# Nanobody edits against a Rotaria immunoglobulin I-set domain

The target is an immunoglobulin I-set domain-containing protein from Rotaria magnacalcarata, and the sequence shown may be one domain of it.

Target sequence: MASDEDRIPKFVNIDEQYGSNRADSILFGFEQELKSVTVREGDSARLEAKIRLLSTSSNIQIDRSLLHVEWRLNDTHITSDHNPRYRFNSISEENLYWMDIRLCEQQDEGVYTIYISYDHDRFHDESSAYLFVDSELKKN

Starting nanobody (VHH) sequence: QVQLVESGGGLVRTGGSLRLSCAASGSNSRISFVKWYRQAPGLQREWIATIARKGLSFYASSVEGRFTGSRENEETVYLYLNNLEPEDTAVYYCEVRLRGSSESYWGQGTQVTVSS

In silico complex, binder last:
Amino acid sequence: MASDEDRIPKFVNIDEQYGSNRADSILFGFEQELKSVTVREGDSARLEAKIRLLSTSSNIQIDRSLLHVEWRLNDTHITSDHNPRYRFNSISEENLYWMDIRLCEQQDEGVYTIYISYDHDRFHDESSAYLFVDSELKKN
Amino acid sequence: QVQLVESGGGLVRTGGSLRLSCAASGSNSRISFVKWYRQAPGLQREWIATIARKGLSFYASSVEGRFTGSRENEETVYLYLNNLEPEDTAVYYCEVRLRGSSESYWGQGTQVTVSS
Repeated sequence: MASDEDRIPKFVNIDEQYGSNRADSILFGFEQELKSVTVREGDSARLEAKIRLLSTSSNIQIDRSLLHVEWRLNDTHITSDHNPRYRFNSISEENLYWMDIRLCEQQDEGVYTIYISYDHDRFHDESSAYLFVDSELKKN
Repeated sequence: QVQLVESGGGLVRTGGSLRLSCAASGSNSRISFVKWYRQAPGLQREWIATIARKGLSFYASSVEGRFTGSRENEETVYLYLNNLEPEDTAVYYCEVRLRGSSESYWGQGTQVTVSS
């Protein structure tokens, strides 16, 4: 199910703010982190993550409208408006989030980050991976 | 004009350590990330590491666990080479990508020689 990187979820105790015991915990983090990808110039690439967002207590109900997901390239927020080759997708009920980079170019190489935030940033996490875009011919 | 200065190479015994430095200067010298490569005589240049913001680095399997990158500031990145082996002998290069640019800058390289 989860990758080895997702076996130790981040725990945040919210009991102190809501006056309940630790049985009212929320598990927030990554079940599957981004993985670095190597593609050839002209190929498409996919960066995929699976989040963990669930309550271990009947006292706390998850409100998915409080979940925010942001993608970044080299610490700069990216959207499909900035580059038409980017596509951002999700299957919310599966906690699955991915982006596709179509027809990768050398300038697409870099560090991609998915930043997740729940409940006004009280819970947050991020996962980063490197996209290496390989040229057929290398010059000095 | 952006200028890139590499330093920190040298001669070291097997098991020794070195710290390589990659520093950018000039009017637009804020580093987005630094890629480190090495090239031994007669071989192709090999990517070995990418150092981005603090706490965020990626490594080739050949150096993972032995080499560690760190960000000193917006203009300087270090690569710590630990537990060096003779196979690590090469000229080490950094390629700097600046913030807000797709343009890269290369250093002239710094020699690392590991003796037995």

The target's site combines a strand surface, including Gly110, Val111, Ser128, Ala129, Tyr130 and Phe132, with the acidic residues Asp75 and Glu109 in loops and Glu126 in a strand. The starting binder meets it through its binding loops, CDR1, CDR2 and CDR3. Numbering is sequential along each chain and follows no antibody scheme.

All structures and outcomes here are computed predictions about the interface, not measurements. Each variant edits the current lead, the best binder so far, and is compared with it.

## 1. Arg97Lys

Binder Arg97, in CDR3, only grazes target Gln106, Gln107 and Glu109. What happens when lysine takes its place?

Prediction: The edit is predicted to impair binding and is dropped. The model cannot place the variant reliably on the target. Lysine keeps the positive charge, and arginine's faint contacts do not explain the loss.

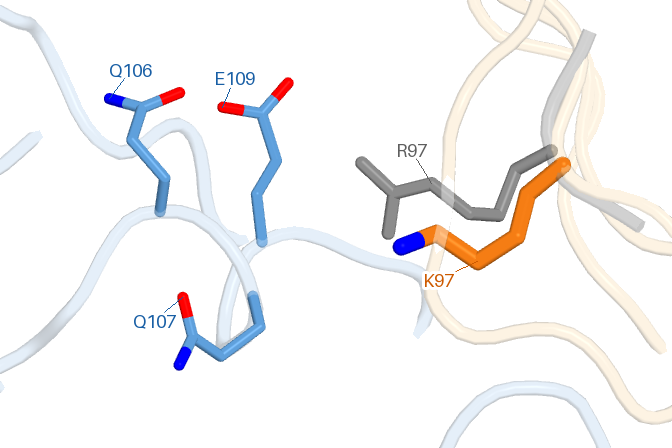
Arg97Lys laid onto the earlier design's pose, with the old side chain in gray, the new one in orange and target Gln106, Gln107 and Glu109 in blue. Each close-up shows one of several predicted models, with close polar atoms joined by dashes; the discussion ignores those that don't recur across predictions.

## 2. Arg53Lys

In CDR2, binder Arg53 forms salt bridges with target Asp75 and Glu126. How does lysine compare?

Prediction: The swap is predicted to be tolerated, with no clear change, so the current lead stays. Lys53 bridges only to Asp75, and the binder shifts. Its Tyr37 now meets target Phe132 and its Trp47 meets target Tyr130 and Phe132, while its Phe33 leaves target Gly110. The new aromatic packing may offset what is lost.

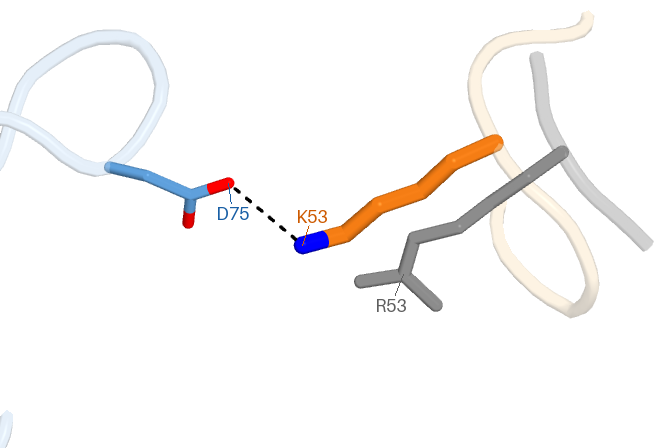
Arg53Lys beside target Asp75, with the old binder laid onto the new pose.

## 3. Lys35Arg

Binder Lys35, in CDR1, makes a salt bridge with target Glu109. What does arginine do here?

Prediction: The variant is less likely to bind, by the model, and Lys35 stays. No dependable binding arrangement emerges. Since the charge is unchanged, the bulkier guanidinium group may fit poorly where lysine's compact amine reaches Glu109.

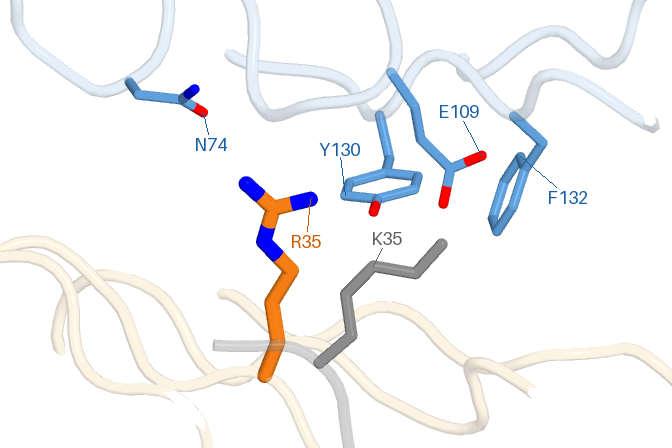
Lys35Arg with target Asn74, Glu109, Tyr130 and Phe132.

## 4. Leu56Gln

Binder Leu56, in CDR2, rests against target Val111 and Ser128. What follows from a change to glutamine?

Prediction: This is a predicted loss, so leucine remains. The variant's position on the target is uncertain. A polar amide is probably a poor substitute for leucine's hydrocarbon tip beside the nonpolar Val111.

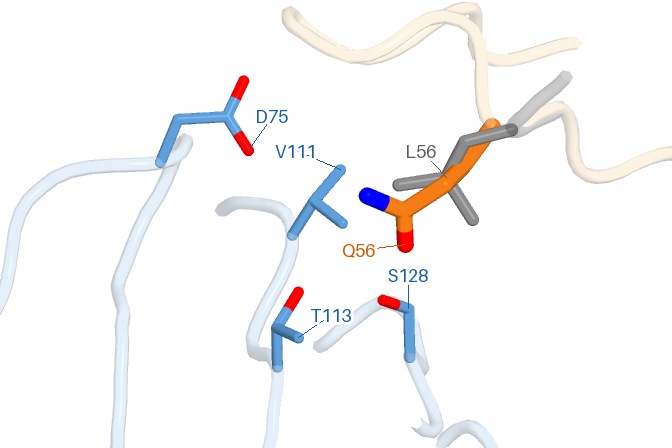
Leu56Gln laid onto the earlier design's pose, with target Asp75, Val111, Thr113 and Ser128.

## 5. Val34Ala

Binder Val34, in CDR1, has no consistent contact with the target. What is the effect of trimming it to alanine?

Prediction: The edit is predicted to improve binding greatly, and the variant becomes the current lead. Ala34 has no consistent contact either, but binder Phe58 gains packing against target Ser36, and binder Arg97 gains a hydrogen bond to the backbone of target Glu109. The effect is probably indirect. This position usually faces into a nanobody's core, where a smaller side chain may let the neighboring binder residues Phe33 and Lys35 settle differently.

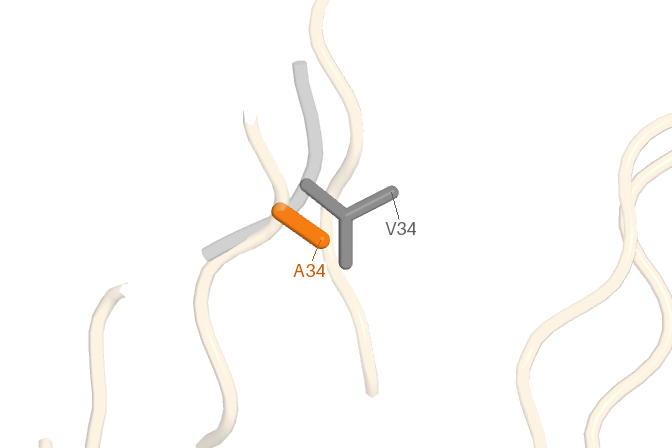
Val34Ala, with no target residue close enough to be drawn.

## 6. Arg97Thr

Binder Arg97 now hydrogen-bonds to the backbone of target Glu109. How does a short, uncharged threonine fare?

Prediction: Threonine is predicted to be advantageous and joins Ala34 in the current lead. The hydrogen bond disappears, and Thr97 only brushes target Asn74, so the contacts do not account for the gain. One possibility, consistent with the earlier lysine result, is that a long charged side chain is awkward to accommodate here.

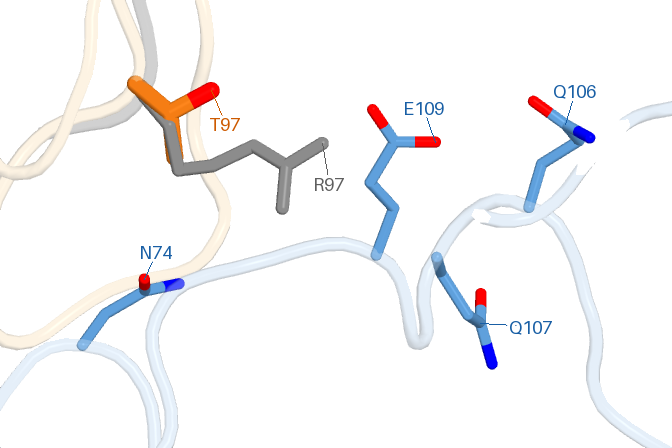
Arg97Thr with target Asn74, Gln106, Gln107 and Glu109.

## 7. Phe58His

In the current lead, Phe58 of CDR2 lies against target Ser36, Tyr130 and Phe132. What happens with histidine's ring?

Prediction: The result is a large predicted loss, and the edit is discarded. His58 keeps just a marginal contact with Ser36. Its smaller, more polar ring probably cannot cover the target's aromatic patch as a phenyl ring does.

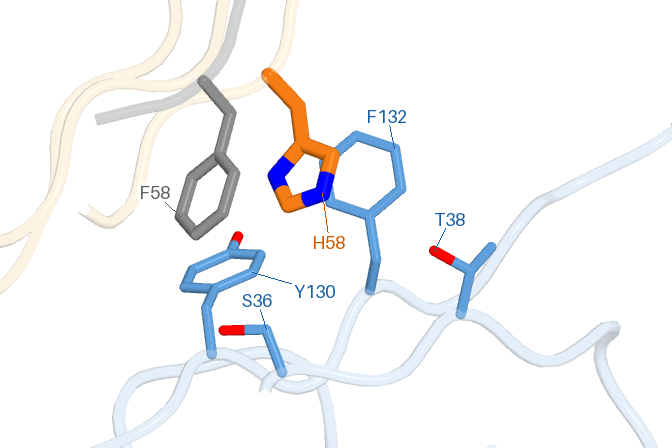
Phe58His with target Ser36, Thr38, Tyr130 and Phe132.

## 8. Phe58Gln

What if binder Phe58, with the same packing against target Ser36, Tyr130 and Phe132, becomes a flexible glutamine?

Prediction: Glutamine is predicted to impair binding and is not adopted. Gln58 retains packing only with Phe132, while binder Thr50 picks up target Phe132 and binder Ala52 picks up target Tyr130. These additions may make the loss milder than with histidine, but they apparently do not replace the ring.

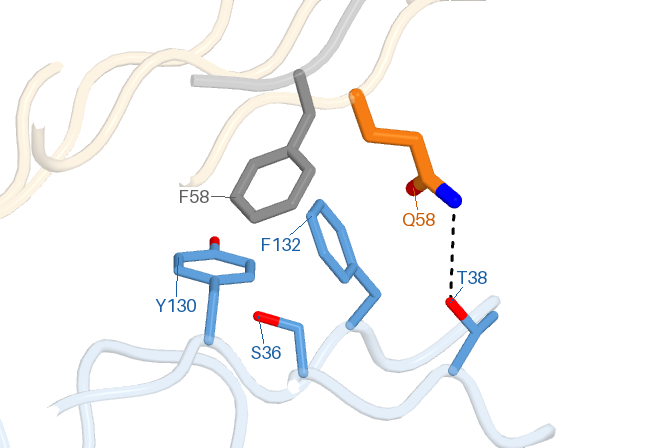
Phe58Gln with target Ser36, Thr38, Tyr130 and Phe132.

## 9. Phe58Tyr

Tyrosine adds a hydroxyl to the ring that binder Phe58 sets against target Ser36, Tyr130 and Phe132. What does that do?

Prediction: Predicted binding is about the same, and the current lead keeps Phe58. Tyr58 preserves the packing and adds a hydrogen bond to Ser36. The six-membered aromatic ring seems to be what matters, and the new bond may only repay the cost of taking the hydroxyl out of water.

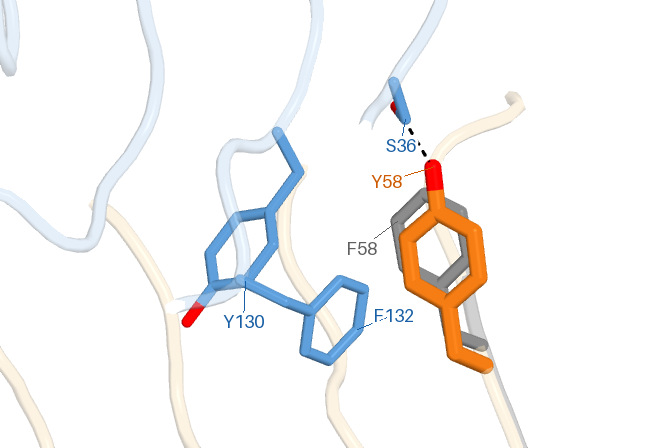
Phe58Tyr with target Ser36, Tyr130 and Phe132.

## 10. Phe33Val

Binder Phe33, in CDR1, covers target Gly110, Val111 and Tyr130. How does valine perform in its place?

Prediction: By the model, this variant is far less likely to bind, so Phe33 stays. No clear docking position is found. Glycine's lack of a side chain leaves room for a flat ring to lie against the target backbone, and valine is probably too short to fill that space.

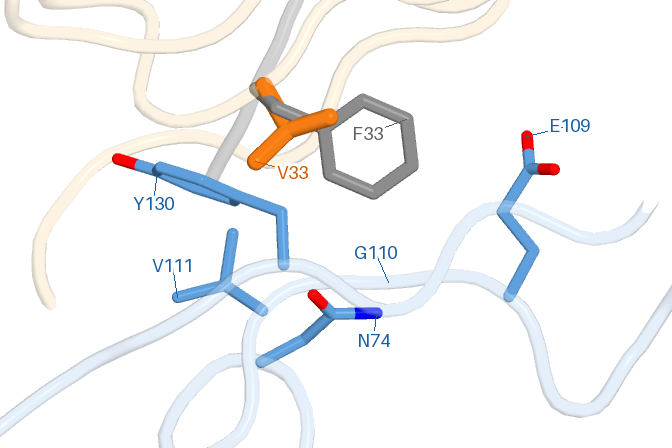
Phe33Val with target Asn74, Glu109, Gly110, Val111 and Tyr130.

## 11. Leu56Asn

Binder Leu56 now sits against target Ser128 and Ala129. What comes of asparagine, which is similarly branched but polar?

Prediction: Asparagine is predicted to be highly damaging and is rejected. The model does not settle on a placement for the binder. As with glutamine, the likely cost is burying an amide on a strand surface that suits nonpolar packing.

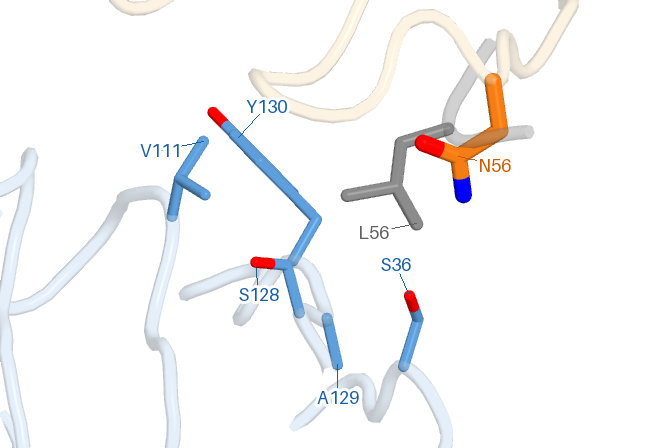
Leu56Asn laid onto the earlier design's pose, with target Ser36, Val111, Ser128, Ala129 and Tyr130.

## 12. Ser101Thr

Binder Ser101, in CDR3, makes glancing contact with target Asn74 and Thr76. What is the effect of threonine's extra methyl group?

Prediction: The edit is predicted to be tolerated without a clear gain, so Ser101 remains. Thr101 only skims Thr76. The side chain probably contributes little, leaving either small hydroxyl residue acceptable.

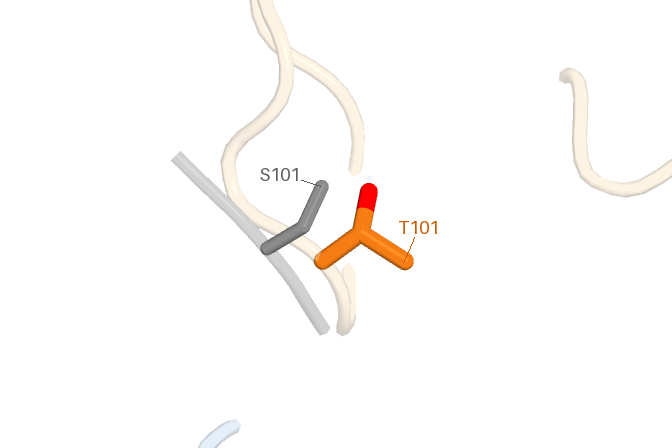
Ser101Thr, with no target residue near enough to be drawn.

## 13. Leu56Ile

Binder Leu56 contacts target Ser128 and Ala129. How does its isomer, isoleucine, compare?

Prediction: Isoleucine is predicted to impair binding severely, and leucine is kept. The binder moves, leaving Ile56 in only faint contact with target Ser36, Ser128, Ala129 and Tyr130. Binder Trp47 gains packing with target Phe132, but binder Arg53 loses a hydrogen bond to target Ser128. Hydrophobicity alone seems insufficient, as branching next to the backbone may prevent the close fit that leucine achieves.

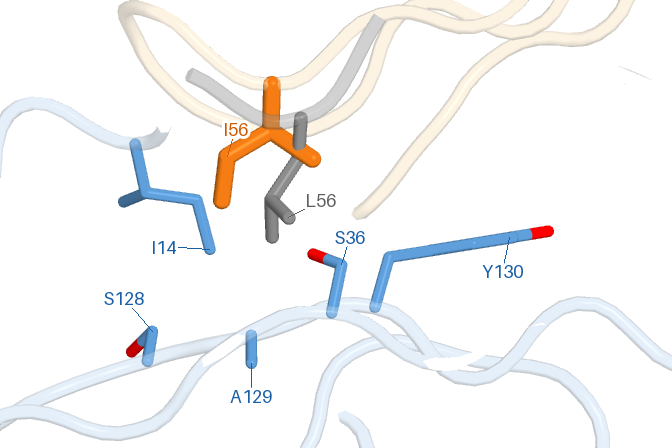
Leu56Ile with target Ile14, Ser36, Ser128, Ala129 and Tyr130, the old binder laid onto the new pose.

## 14. Arg99Thr

In CDR3, binder Arg99 presses against target Asp75 and forms a salt bridge with it. What happens with threonine here?

Prediction: A predicted loss follows, and Arg99 stays. Thr99 scarcely reaches target Asn74 and Asp75. It probably lacks both the length and the charge to hold this acidic loop.

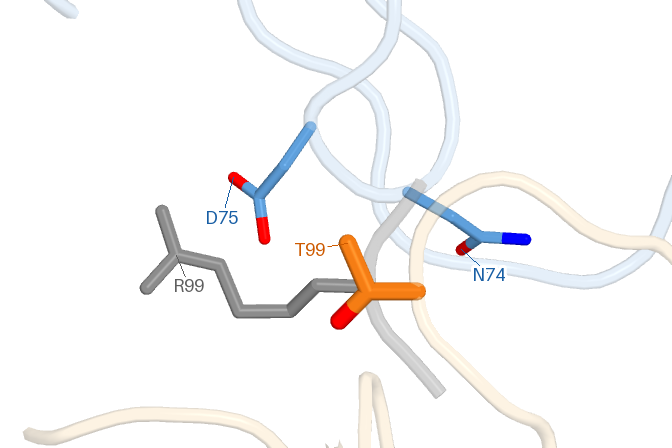
Arg99Thr with target Asn74 and Asp75.

## 15. Ala34Val

Binder Ala34 makes no lasting contact with the target. What does restoring valine do, now that the binder carries Thr97?

Prediction: The reversal makes binding far less likely, by the model, so Ala34 is retained. The variant cannot be positioned with confidence. Alanine is thus favored with either Arg97 or Thr97 in the binder, which supports an indirect role in shaping CDR1.

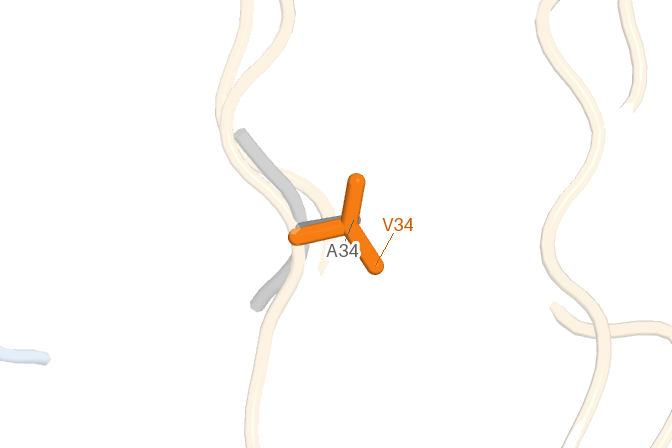
Ala34Val, with no target residue close enough to appear.

## 16. Phe33Leu

The ring of binder Phe33 lies over target Gly110, Val111 and Tyr130. How does leucine, a longer hydrophobe than valine, fare?

Prediction: Leucine is predicted to be very damaging and is not carried forward. The model offers no reliable arrangement of the complex. Extra reach is apparently not enough, which suggests that the ring's broad, flat face matters.

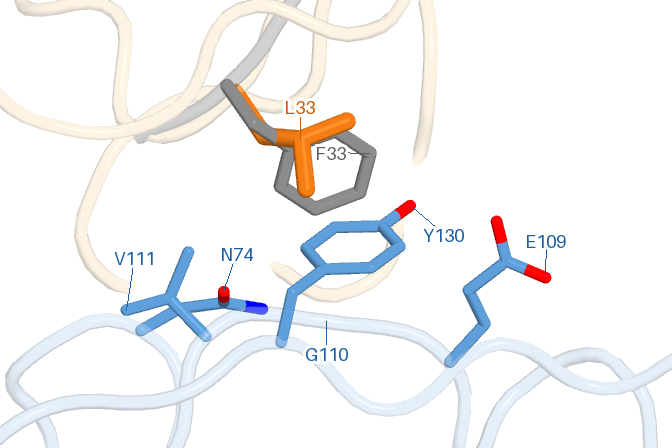
Phe33Leu laid onto the earlier design's pose, with target Asn74, Glu109, Gly110, Val111 and Tyr130.

## 17. Phe33Ile

What if isoleucine replaces binder Phe33 over target Gly110, Val111 and Tyr130?

Prediction: This is a large predicted loss, leaving the current lead unchanged. The binder's placement is again unresolved. Taken with valine and leucine, the result suggests that branched aliphatic groups cannot reproduce the ring's fit on this strand surface.

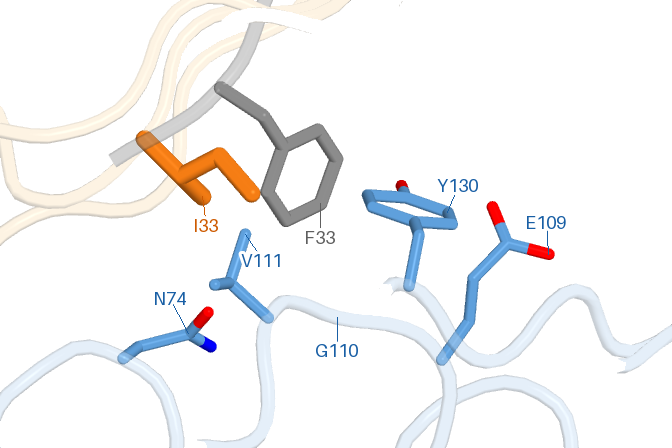
Phe33Ile with target Asn74, Glu109, Gly110, Val111 and Tyr130.

## 18. Arg53Ile

Binder Arg53 forms salt bridges with target Asp75 and Glu126, and both hydrogen-bonds to and leans on target Ser128. What does nonpolar isoleucine do here?

Prediction: The edit is predicted to improve binding, and the variant becomes the current lead. The binder shifts, with Ile53 settling against target Val111 and binder Lys54 taking over the salt bridges to Asp75 and Glu126. Binder Phe33 trades its contact with target Val111 for target Glu109. The gain likely comes from adding hydrophobic packing while a neighbor preserves the charge pairing.

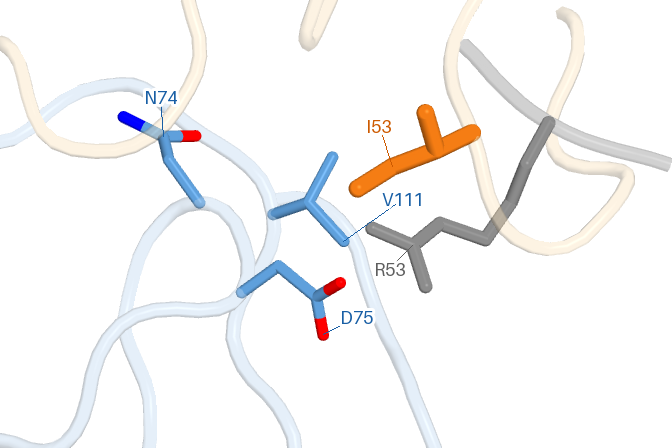
Arg53Ile with target Asn74, Asp75 and Val111, the old binder laid onto the new pose.

## The final design

The best design overall is Val34Ala/Arg53Ile/Arg97Thr. By the model, it is far more likely to bind than the starting nanobody, and its interface is predicted with confidence.

Final sequence: QVQLVESGGGLVRTGGSLRLSCAASGSNSRISFAKWYRQAPGLQREWIATIAIKGLSFYASSVEGRFTGSRENEETVYLYLNNLEPEDTAVYYCEVTLRGSSESYWGQGTQVTVSS

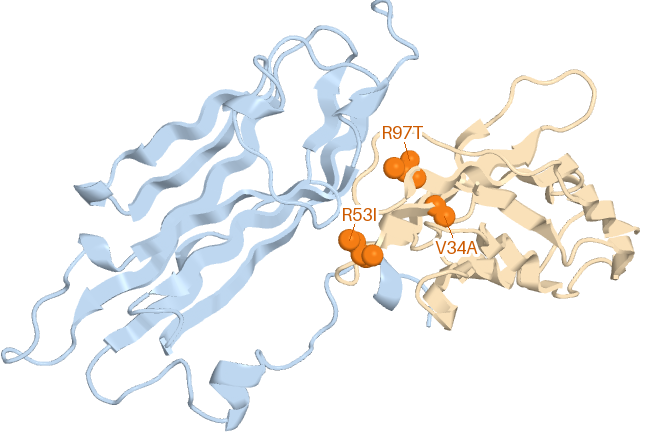
The whole final complex, with the target in pale blue, the binder in pale orange and the side chains changed by Val34Ala/Arg53Ile/Arg97Thr as orange spheres.

## What this target wants from a binder

On the target's strands, the predictions favor nonpolar side chains of particular shapes. Binder Phe33 covers target Glu109, Gly110 and Tyr130, and none of the aliphatic replacements tried can stand in for it. Binder Leu56 fits against target Val111, Ser128 and Ala129, while binder Ile53 also meets Val111. Binder position 58 is best served by phenylalanine or tyrosine against target Ser36, Tyr130 and Phe132.

Around that surface, the predictions favor positive charges placed to meet the target's acids. Binder Lys35 pairs with target Glu109, binder Arg99 with target Asp75, and binder Lys54 with target Asp75 and Glu126, although Lys54 itself is untested. Binder Ser32 and the backbone of binder Gly100 and Ser101 add hydrogen bonds to the target loop around Asn74. Where direct contact is slight or absent, smaller residues can help: the model prefers alanine at binder position 34 and threonine at 97.

In the binder, the predictions argue against valine, leucine or isoleucine at 33, amides or isoleucine at 56, and histidine or glutamine at 58. They also disfavor valine at 34, arginine at 35, lysine at 97 and threonine at 99. Keeping a residue's charge or hydrophobicity is often not enough to preserve predicted binding at this site, where side-chain shape also appears to matter.